# Mutational analysis of a minibinder against a ribosomal-protein-alanine N-acetyltransferase

The binder covered a patch of strands and neighbouring loops, with both hydrophobic and charged side chains, on a ribosomal-protein-alanine N-acetyltransferase from Eubacteriales. All structures and binding effects were predicted from modelled interfaces, and none was measured.

Target sequence: MDQNSTGPEYEIRRMRAEDLPSVSALEKTCFTEPWSDATLRSILESRLDTLWVLLSPCTGTDPDSAADGRIGDASDNAPAPQIIGYLNYREIAGEGELDRVCVLPEYRGQRLGEKLLVVMLEYAKDRGVGDITLEVRAGNEPAKGLYEKYGFRTEGVRKNYYTHPTEDALIMWKHE

Starting design, a 76-residue minibinder: MISEEEKEKRREKLKKKLIKMVKKFLEKQDDEEDKKFLKKFLKRVKKFPGKRKFFDILHAFPDKFRFLVLQLFAAL

The two are predicted to dock like this:
């Protein structure tokens, strides 16, 4: 429940089946090795996985459609919130895993990935999950710093796990 | 609130299910490389102590077998 926000409002909600094309496009923008549509559909249908989407603020000002009688522009393609990020969380045996998180580059710098992470952490806490893991590129210092802020610590390395470019993955754990 | 004793019981239950599932997959495999991976995985699962996390075991799998294992857990 966000309160007293007077700036752009970014909504986070559970992902729905109709979001799949938007999340697929987001994958291709954010990752050099995007998940396939089949993978995303499988995850969305899995009872082990929970997904949230991050929506852009509503756009409410388009005087052109009212002024010139160009009705098709406003009625057919009225601006709707865009999916600009998402997070996939998985639970097995009382353990959690952050499998994927991204925010479109043009929306970065507003702590929106942090907002997604906090939603996930609160969800995990409410479910009694005390141990959560993730994998991150070894050179992704901003992401590593964010995870450390929330109590994750590096506990392992998977050599040359990522490609394009080749890079180690850090295995990080948060233990409550 | 889940006690540490109950968490360990849940891990042991899932370990037993995982062992049973891997053995069933081994019986159905025609591919010798897949059999080799599953035999290796079975050995690791049988040695799984209560101190290791299930995600640490899953992280050791090639993605092909991680996905298969996760699908079976989702079906249970």
């Amino acid at each position: 429940m966000d309160q007293n926000s007077t700036g752009p409002e970014y909504e986070i909600r559970r992902m729905r089946a109709e979001d799949l094309p938007s999340v697929s496009a987001l994958e291709k923008t954010c990752f050099t090795e995007p998940w396939s549509d089949a993978t995303l559909r499988s995850i969305l249908e899995s009872r082990l996985d929970t997904l949230w989407v991050l929506l852009s603020p509503c756009t409410g000002t388009d005087p052109d459609s009212a002024a010139d009688g160009r009705i098709g522009d406003a009625s057919d393609n009225a601006p709707a919130p865009q999916i600009i990020g998402y997070l996939n969380y998985r639970e097995i045996a009382g353990e959690g895993e952050l499998d994927r998180v991204c925010v479109l580059p043009e929306y970065r710098g507003q702590r929106l990935g942090e907002k997604l992470l906090v939603v996930m952490l609160e969800y995990a806490k409410d479910r009694g999950v005390g141990d959560i893991t993730l994998e991150v590129r070894a050179g992704n210092e901003p992401a590593k710093g964010l995870y450390e802020k929330y109590g994750f610590r590096t506990e392992g390395v998977r050599k040359n796990y990522y490609t394009h470019p080749t890079e180690d993955a850090l295995i990080m754990w948060k233990h409550e | 609130m889940i006690s540490e004793e109950e968490k360990e019981k849940r891990r042991e239950k899932l370990k037993k299910k995982l062992i049973k599932m891997v053995k069933k997959f081994l019986e159905k495999q025609d591919d010798e490389e897949d059999k080799k991976f599953l035999k290796k995985f079975l050995k690791r699962v049988k040695k799984f102590p209560g101190k290791r996390k299930f995600f640490d075991i899953l992280h050791a799998f090639p993605d092909k077998f991680r996905f298969l294992v996760l699908q079976l857990f989702a079906a249970l």

In the starting model, binder Phe55 lay against the target's Arg90, Ile92, Glu95, Gly96, Glu97, Thr133 and Trp173, while the binder's fourth helix reached the target loop carrying Arg47 and Leu48. Each variant was made from, and compared with, the current lead, initially the starting design. Mutated positions always belong to the binder.

1. Following His59 to Leu and Ala74 to Asp, the binder was predicted to hold the target less tightly. His59, in the third helix, had hydrogen-bonded to target Glu97, and Ala74, in the fourth, had rested against target Leu48. The variant could not be placed reliably, and the two effects could not be separated.

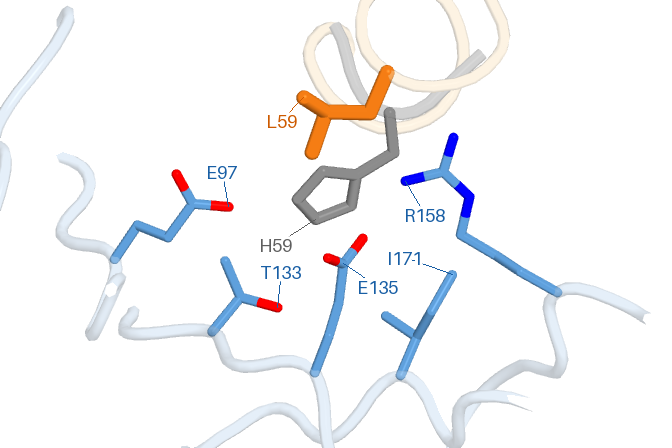
His59 to Leu overlaid on the earlier pose near target Glu97, Thr133 and Arg158, with the old side chain gray, the new one orange and target residues blue. In every panel, a dashed line is a polar contact in that particular model; the discussion ignores those that don't recur across predictions.

2. What Leu70 to Glu produced was weaker predicted binding. This fourth-helix leucine had lain against target Arg90 and Ile92, and the variant had no dependable binding mode. Burying a carboxylate there probably cost more than any attraction to the arginine returned.

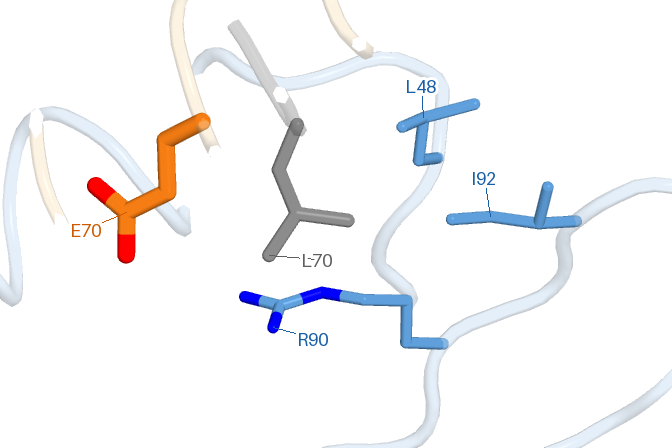
Leu70 to Glu overlaid on the earlier pose, with target Leu48, Arg90 and Ile92.

3. In silico, Asp63 to Tyr left affinity about the same, and it was not retained. The fourth-helix aspartate had grazed target Tyr161, and the larger ring only brushed that residue and target Trp35, suggesting a peripheral position.

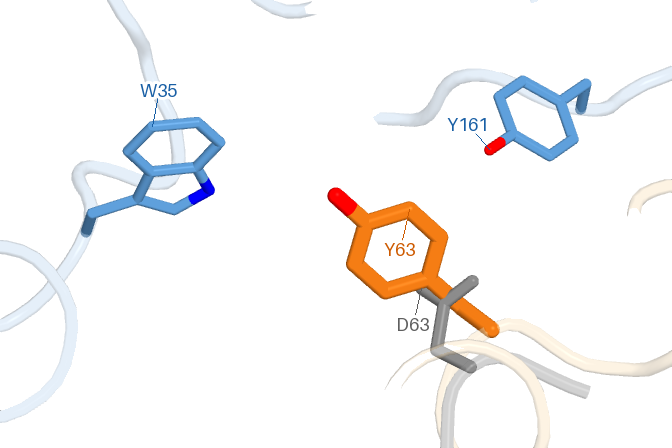
Asp63 to Tyr, with target Trp35 and Tyr161.

4. With Ala75 to Glu and Leu76 to Gly, binding was predicted to be comparable, and the lead stayed unchanged. Position 75, at the end of the fourth helix, made no persistent target contact in either form. The terminal glycine replaced a glancing contact with a backbone hydrogen bond to target Arg47, without evident net benefit.

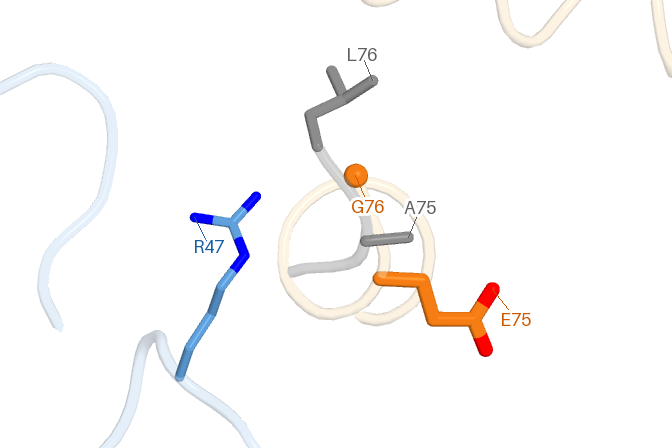
Ala75 to Glu and Leu76 to Gly, with target Arg47.

5. The Phe67 to Leu variant was predicted to engage the target about as strongly as the current lead, and was not kept. Neither side chain at this fourth-helix position met the target consistently. As in the previous two variants, binder His59 lost contact with target Thr133 at no apparent cost.

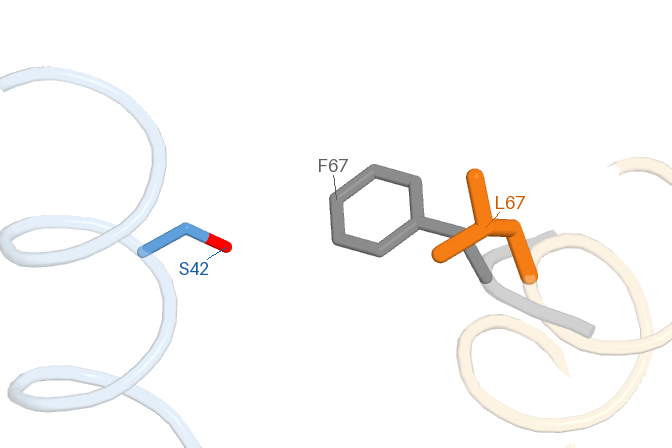
Phe67 to Leu, with target Ser42.

6. The Phe61 to Leu variant was a better predicted binder than the current lead, and replaced it. In the loop after the third helix, phenylalanine had skimmed target Arg158, whereas leucine made no lasting contact. Binder His59 also drew away from target Thr133, and binder Leu70 from target Ile92, so the contacts did not explain the gain.

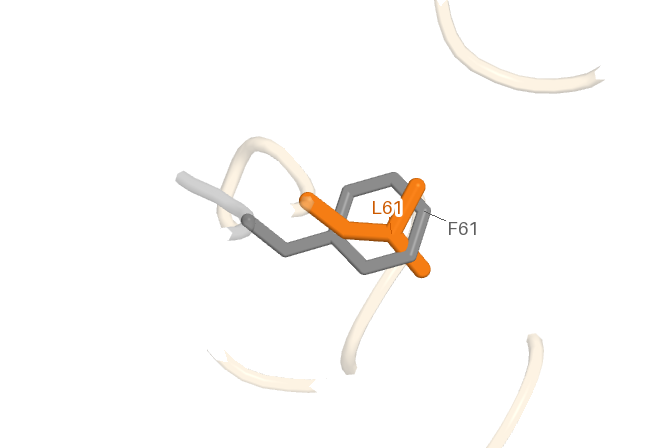
Phe61 to Leu, with no target residue close enough to be drawn.

7. Following Lys7 to Arg, the binder was predicted to hold the target more tightly, and the mutation was carried forward. Both basic side chains in the first helix only grazed target Gly128. Binder Leu76 gained a backbone hydrogen bond to target Arg47, but so distant a change offered no clear explanation.

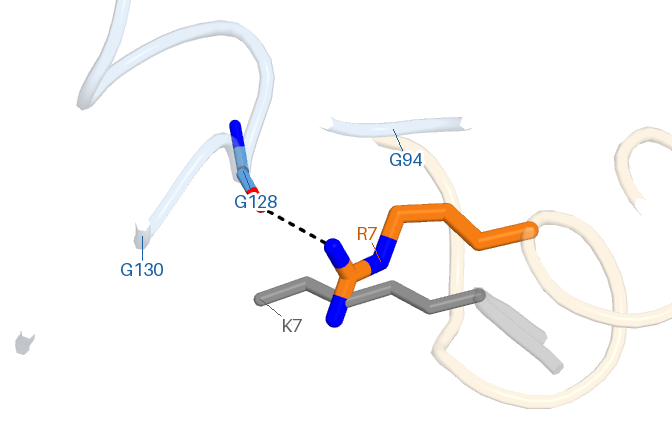
Lys7 to Arg, with target Gly94, Gly128 and Gly130.

8. What Glu8 to Lys and Phe67 to Leu produced was tighter predicted binding, and both were kept. Neither position, in the first and fourth helices respectively, contacted the target persistently. Binder His59 settled against target Glu97, and binder Phe73 gained contact with target Ala93 and a backbone bond to target Arg47, which binder Leu76 released. Phe67 to Leu had been neutral alone, but in an earlier lead, so Glu8 to Lys could not be given sole credit.

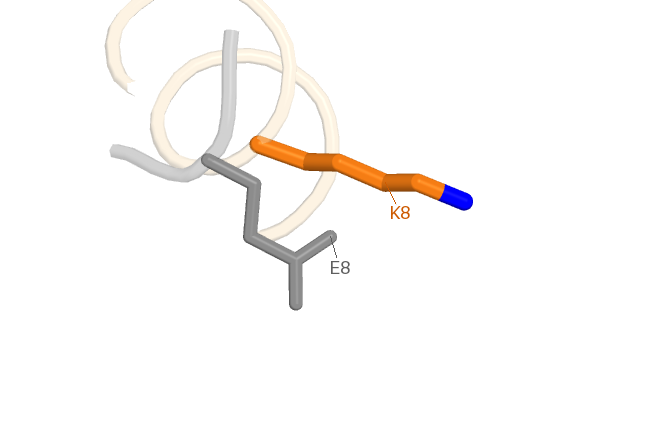
Glu8 to Lys, with the old binder overlaid on the new pose and no target residue close enough to be drawn.

9. In silico, His59 to Leu alone lowered affinity sharply, and it was discarded. Histidine had hydrogen-bonded to target Glu97 and leaned against target Arg158, whereas the variant could not be positioned with confidence. Leucine has no polar side-chain atoms, which probably made it a poor partner for these charged residues.

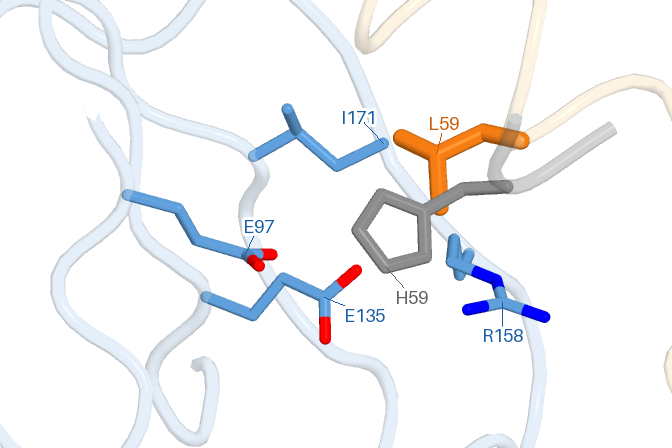
His59 to Leu, with target Glu97, Glu135, Arg158 and Ile171.

10. With Ala74 to Asp alone, predicted binding was much poorer. Aspartate kept alanine's contact with target Leu48 and added hydrogen bonds to target Ser46 and the Arg47 backbone. However, binder Leu70 lost target Arg90, and binder Phe73 lost its bond to target Arg47. The larger, charged side chain may have unsettled the fourth helix.

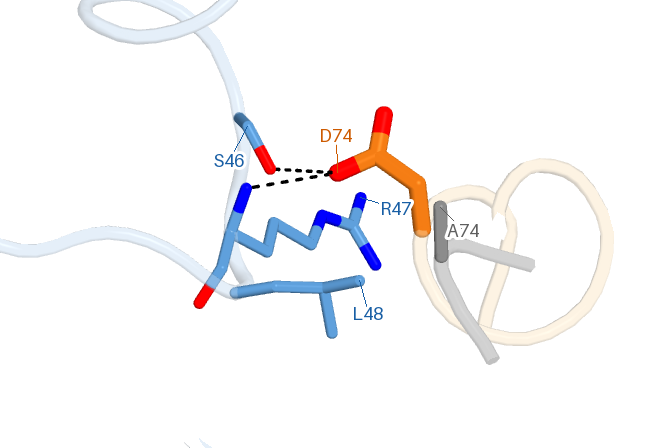
Ala74 to Asp, with target Ser46, Arg47 and Leu48.

11. The Ala60 to Leu variant was predicted to engage the target far less strongly than the current lead. This third-helix position went from no regular contact to brushing target Arg158. Despite new hydrogen bonds elsewhere, binder Phe73 left target Leu48 and Ala93, suggesting that the added bulk had shifted the binder.

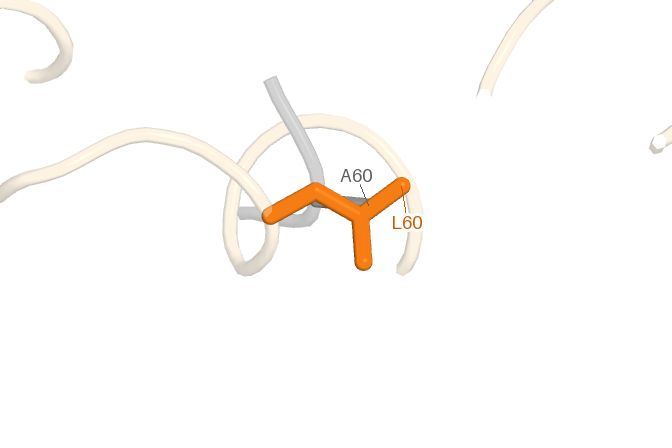
Ala60 to Leu, with no target residue close enough to be drawn.

12. The variant combining Phe54 to Ala and Leu58 to Ala was a much worse predicted binder than the current lead. In the third helix, Phe54 had covered target Ala93 and bonded through its backbone to target Glu95, while Leu58 had just reached target Ile92. No reliable complex emerged. Removing two large hydrophobic side chains may have weakened the interface, the binder's core or both.

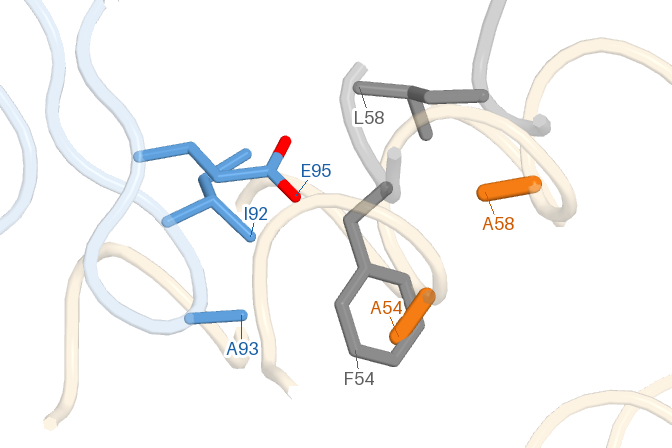
Phe54 to Ala and Leu58 to Ala overlaid on the earlier pose, with target Ile92, Ala93 and Glu95.

13. Following Lys53 to Arg and Leu76 to Asn, the binder was predicted to hold the target far less tightly. In the loop before the third helix, arginine preserved lysine's salt bridge to target Asp131 and added a hydrogen bond to target His175. Position 76 still only grazed target Arg47. Binder Phe73 lost target Leu48 and Ala93, which may have outweighed the new polar contacts, but neither mutation was isolated.

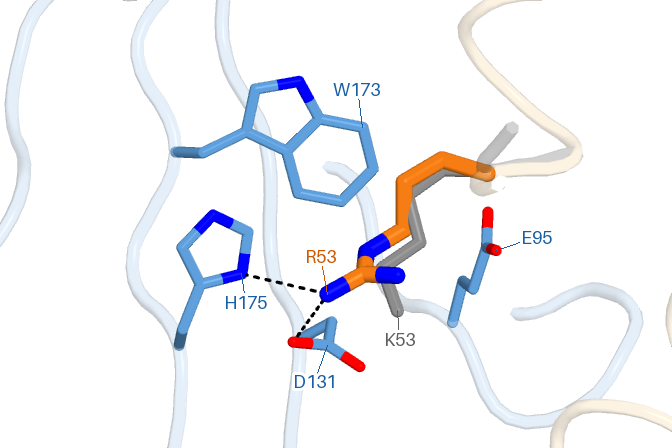
Lys53 to Arg, with target Glu95, Asp131, Trp173 and His175.

14. What Phe55 to Lys produced was much weaker predicted binding. This third-helix ring had spanned the target strands from Arg90 and Ile92 to Thr133 and Trp173, and the variant's placement was uncertain. A flexible, charged chain presumably could not replace that broad nonpolar face, even with glutamates nearby.

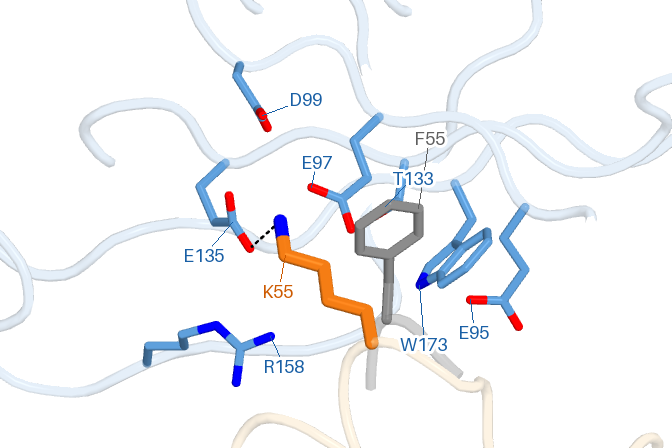
Phe55 to Lys, with target Glu95, Glu97, Thr133 and Trp173.

15. In silico, Ile2 to Asp together with Phe55 to Glu greatly lowered affinity, and no trustworthy binding mode was found. Ile2, at the amino terminus, had only skimmed target Arg127 and Gly128. Replacing the ring with an acid beside target Glu95 and Glu97 seemed the likelier cause, although it was not tested alone.

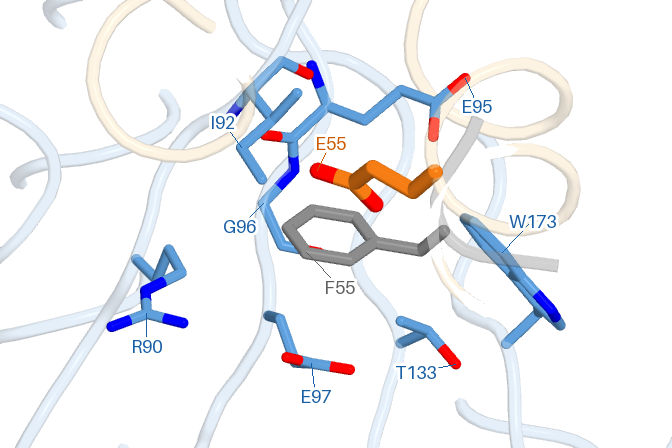
Phe55 to Glu overlaid on the earlier pose, with target Ile92, Glu95, Glu97 and Trp173.

16. With Phe55 to Tyr, predicted binding was poorer. Tyrosine hydrogen-bonded to target Glu135 and Arg158 but left target Arg90 and Ile92. Binder Asp56 also lost target Trp173, and binder His59 lost its bond to target Glu97. The hydroxyl apparently drew the ring toward polar partners at its neighbours' expense.

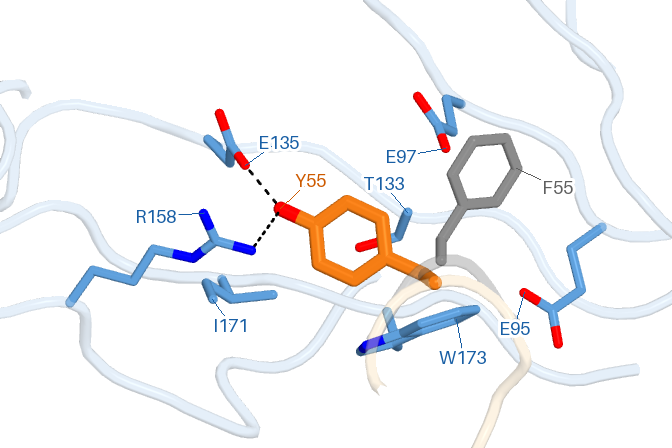
Phe55 to Tyr, with target Glu97, Glu135, Arg158 and Trp173.

17. The Leu76 to Phe variant was predicted to engage the target less strongly than the current lead. The terminal ring touched target Arg47 as lightly as leucine had. Binder Leu14 and Phe73 both lost target Ala93, which may account for the decline.

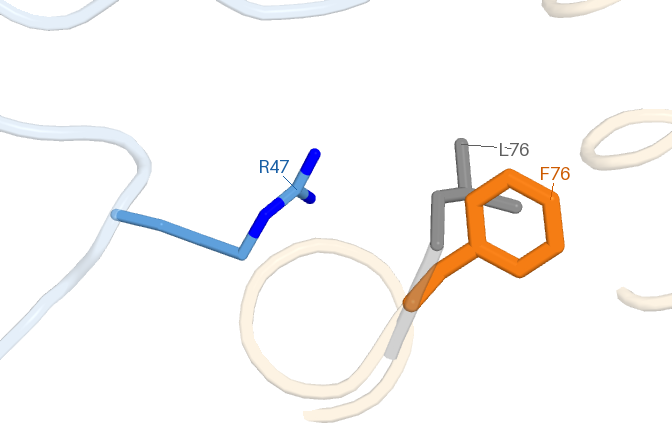
Leu76 to Phe, with target Arg47.

18. The variant combining Leu70 to Val and Phe73 to Ile was a better predicted binder than the current lead, and both mutations were kept. Valine maintained the contact with target Arg90. Isoleucine retained target Leu48, Ile92 and the backbone bond to Arg47, but gave up Ala93. Smaller hydrophobic side chains may have seated the fourth helix more comfortably, though their contributions were not separated.

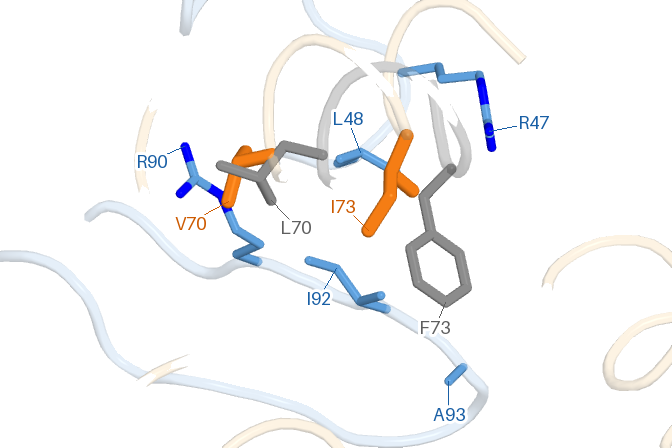
Leu70 to Val and Phe73 to Ile, with target Arg47, Leu48, Arg90, Ile92 and Ala93.

This last variant was the best overall, with a confidently modelled interface and much stronger predicted binding than the starting design. It carried Lys7 to Arg, Glu8 to Lys, Phe61 to Leu, Phe67 to Leu, Leu70 to Val and Phe73 to Ile.

Final sequence: MISEEERKKRREKLKKKLIKMVKKFLEKQDDEEDKKFLKKFLKRVKKFPGKRKFFDILHALPDKFRLLVVQLIAAL

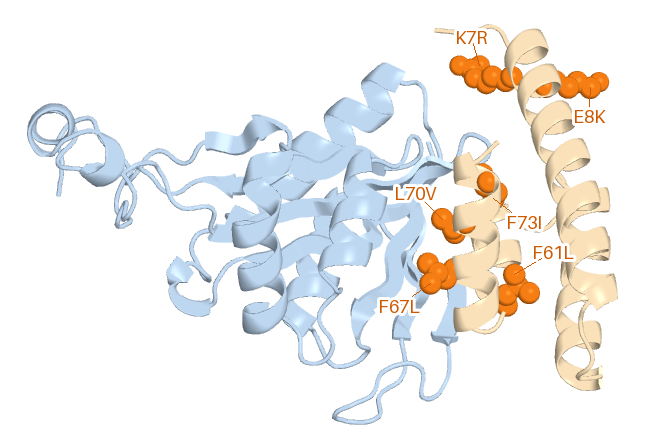
The whole final complex, with the target pale blue, the binder pale orange and side chains that differ from the start as orange spheres.

The predictions favored phenylalanine at binder position 55, lying across the target strands, and histidine at 59, hydrogen-bonding to target Glu97 and Glu135. Binder Phe54 and Phe55 made backbone bonds to target Glu95, flanked by binder Lys53, paired with target Asp131, and binder Asp56, bonded to target Trp173. Against target Leu48, Arg90 and Ile92, the models preferred compact nonpolar residues: valine at binder position 70, isoleucine at 73 and alanine at 74. They disfavored charge at binder position 55, tyrosine there, acids at 70 or 74, leucine at 59 or 60, and trimming 54 and 58 together. Extra hydrogen bonds did not improve predicted binding when existing packing was lost, while several gains came from positions with little target contact, for reasons the contacts left open.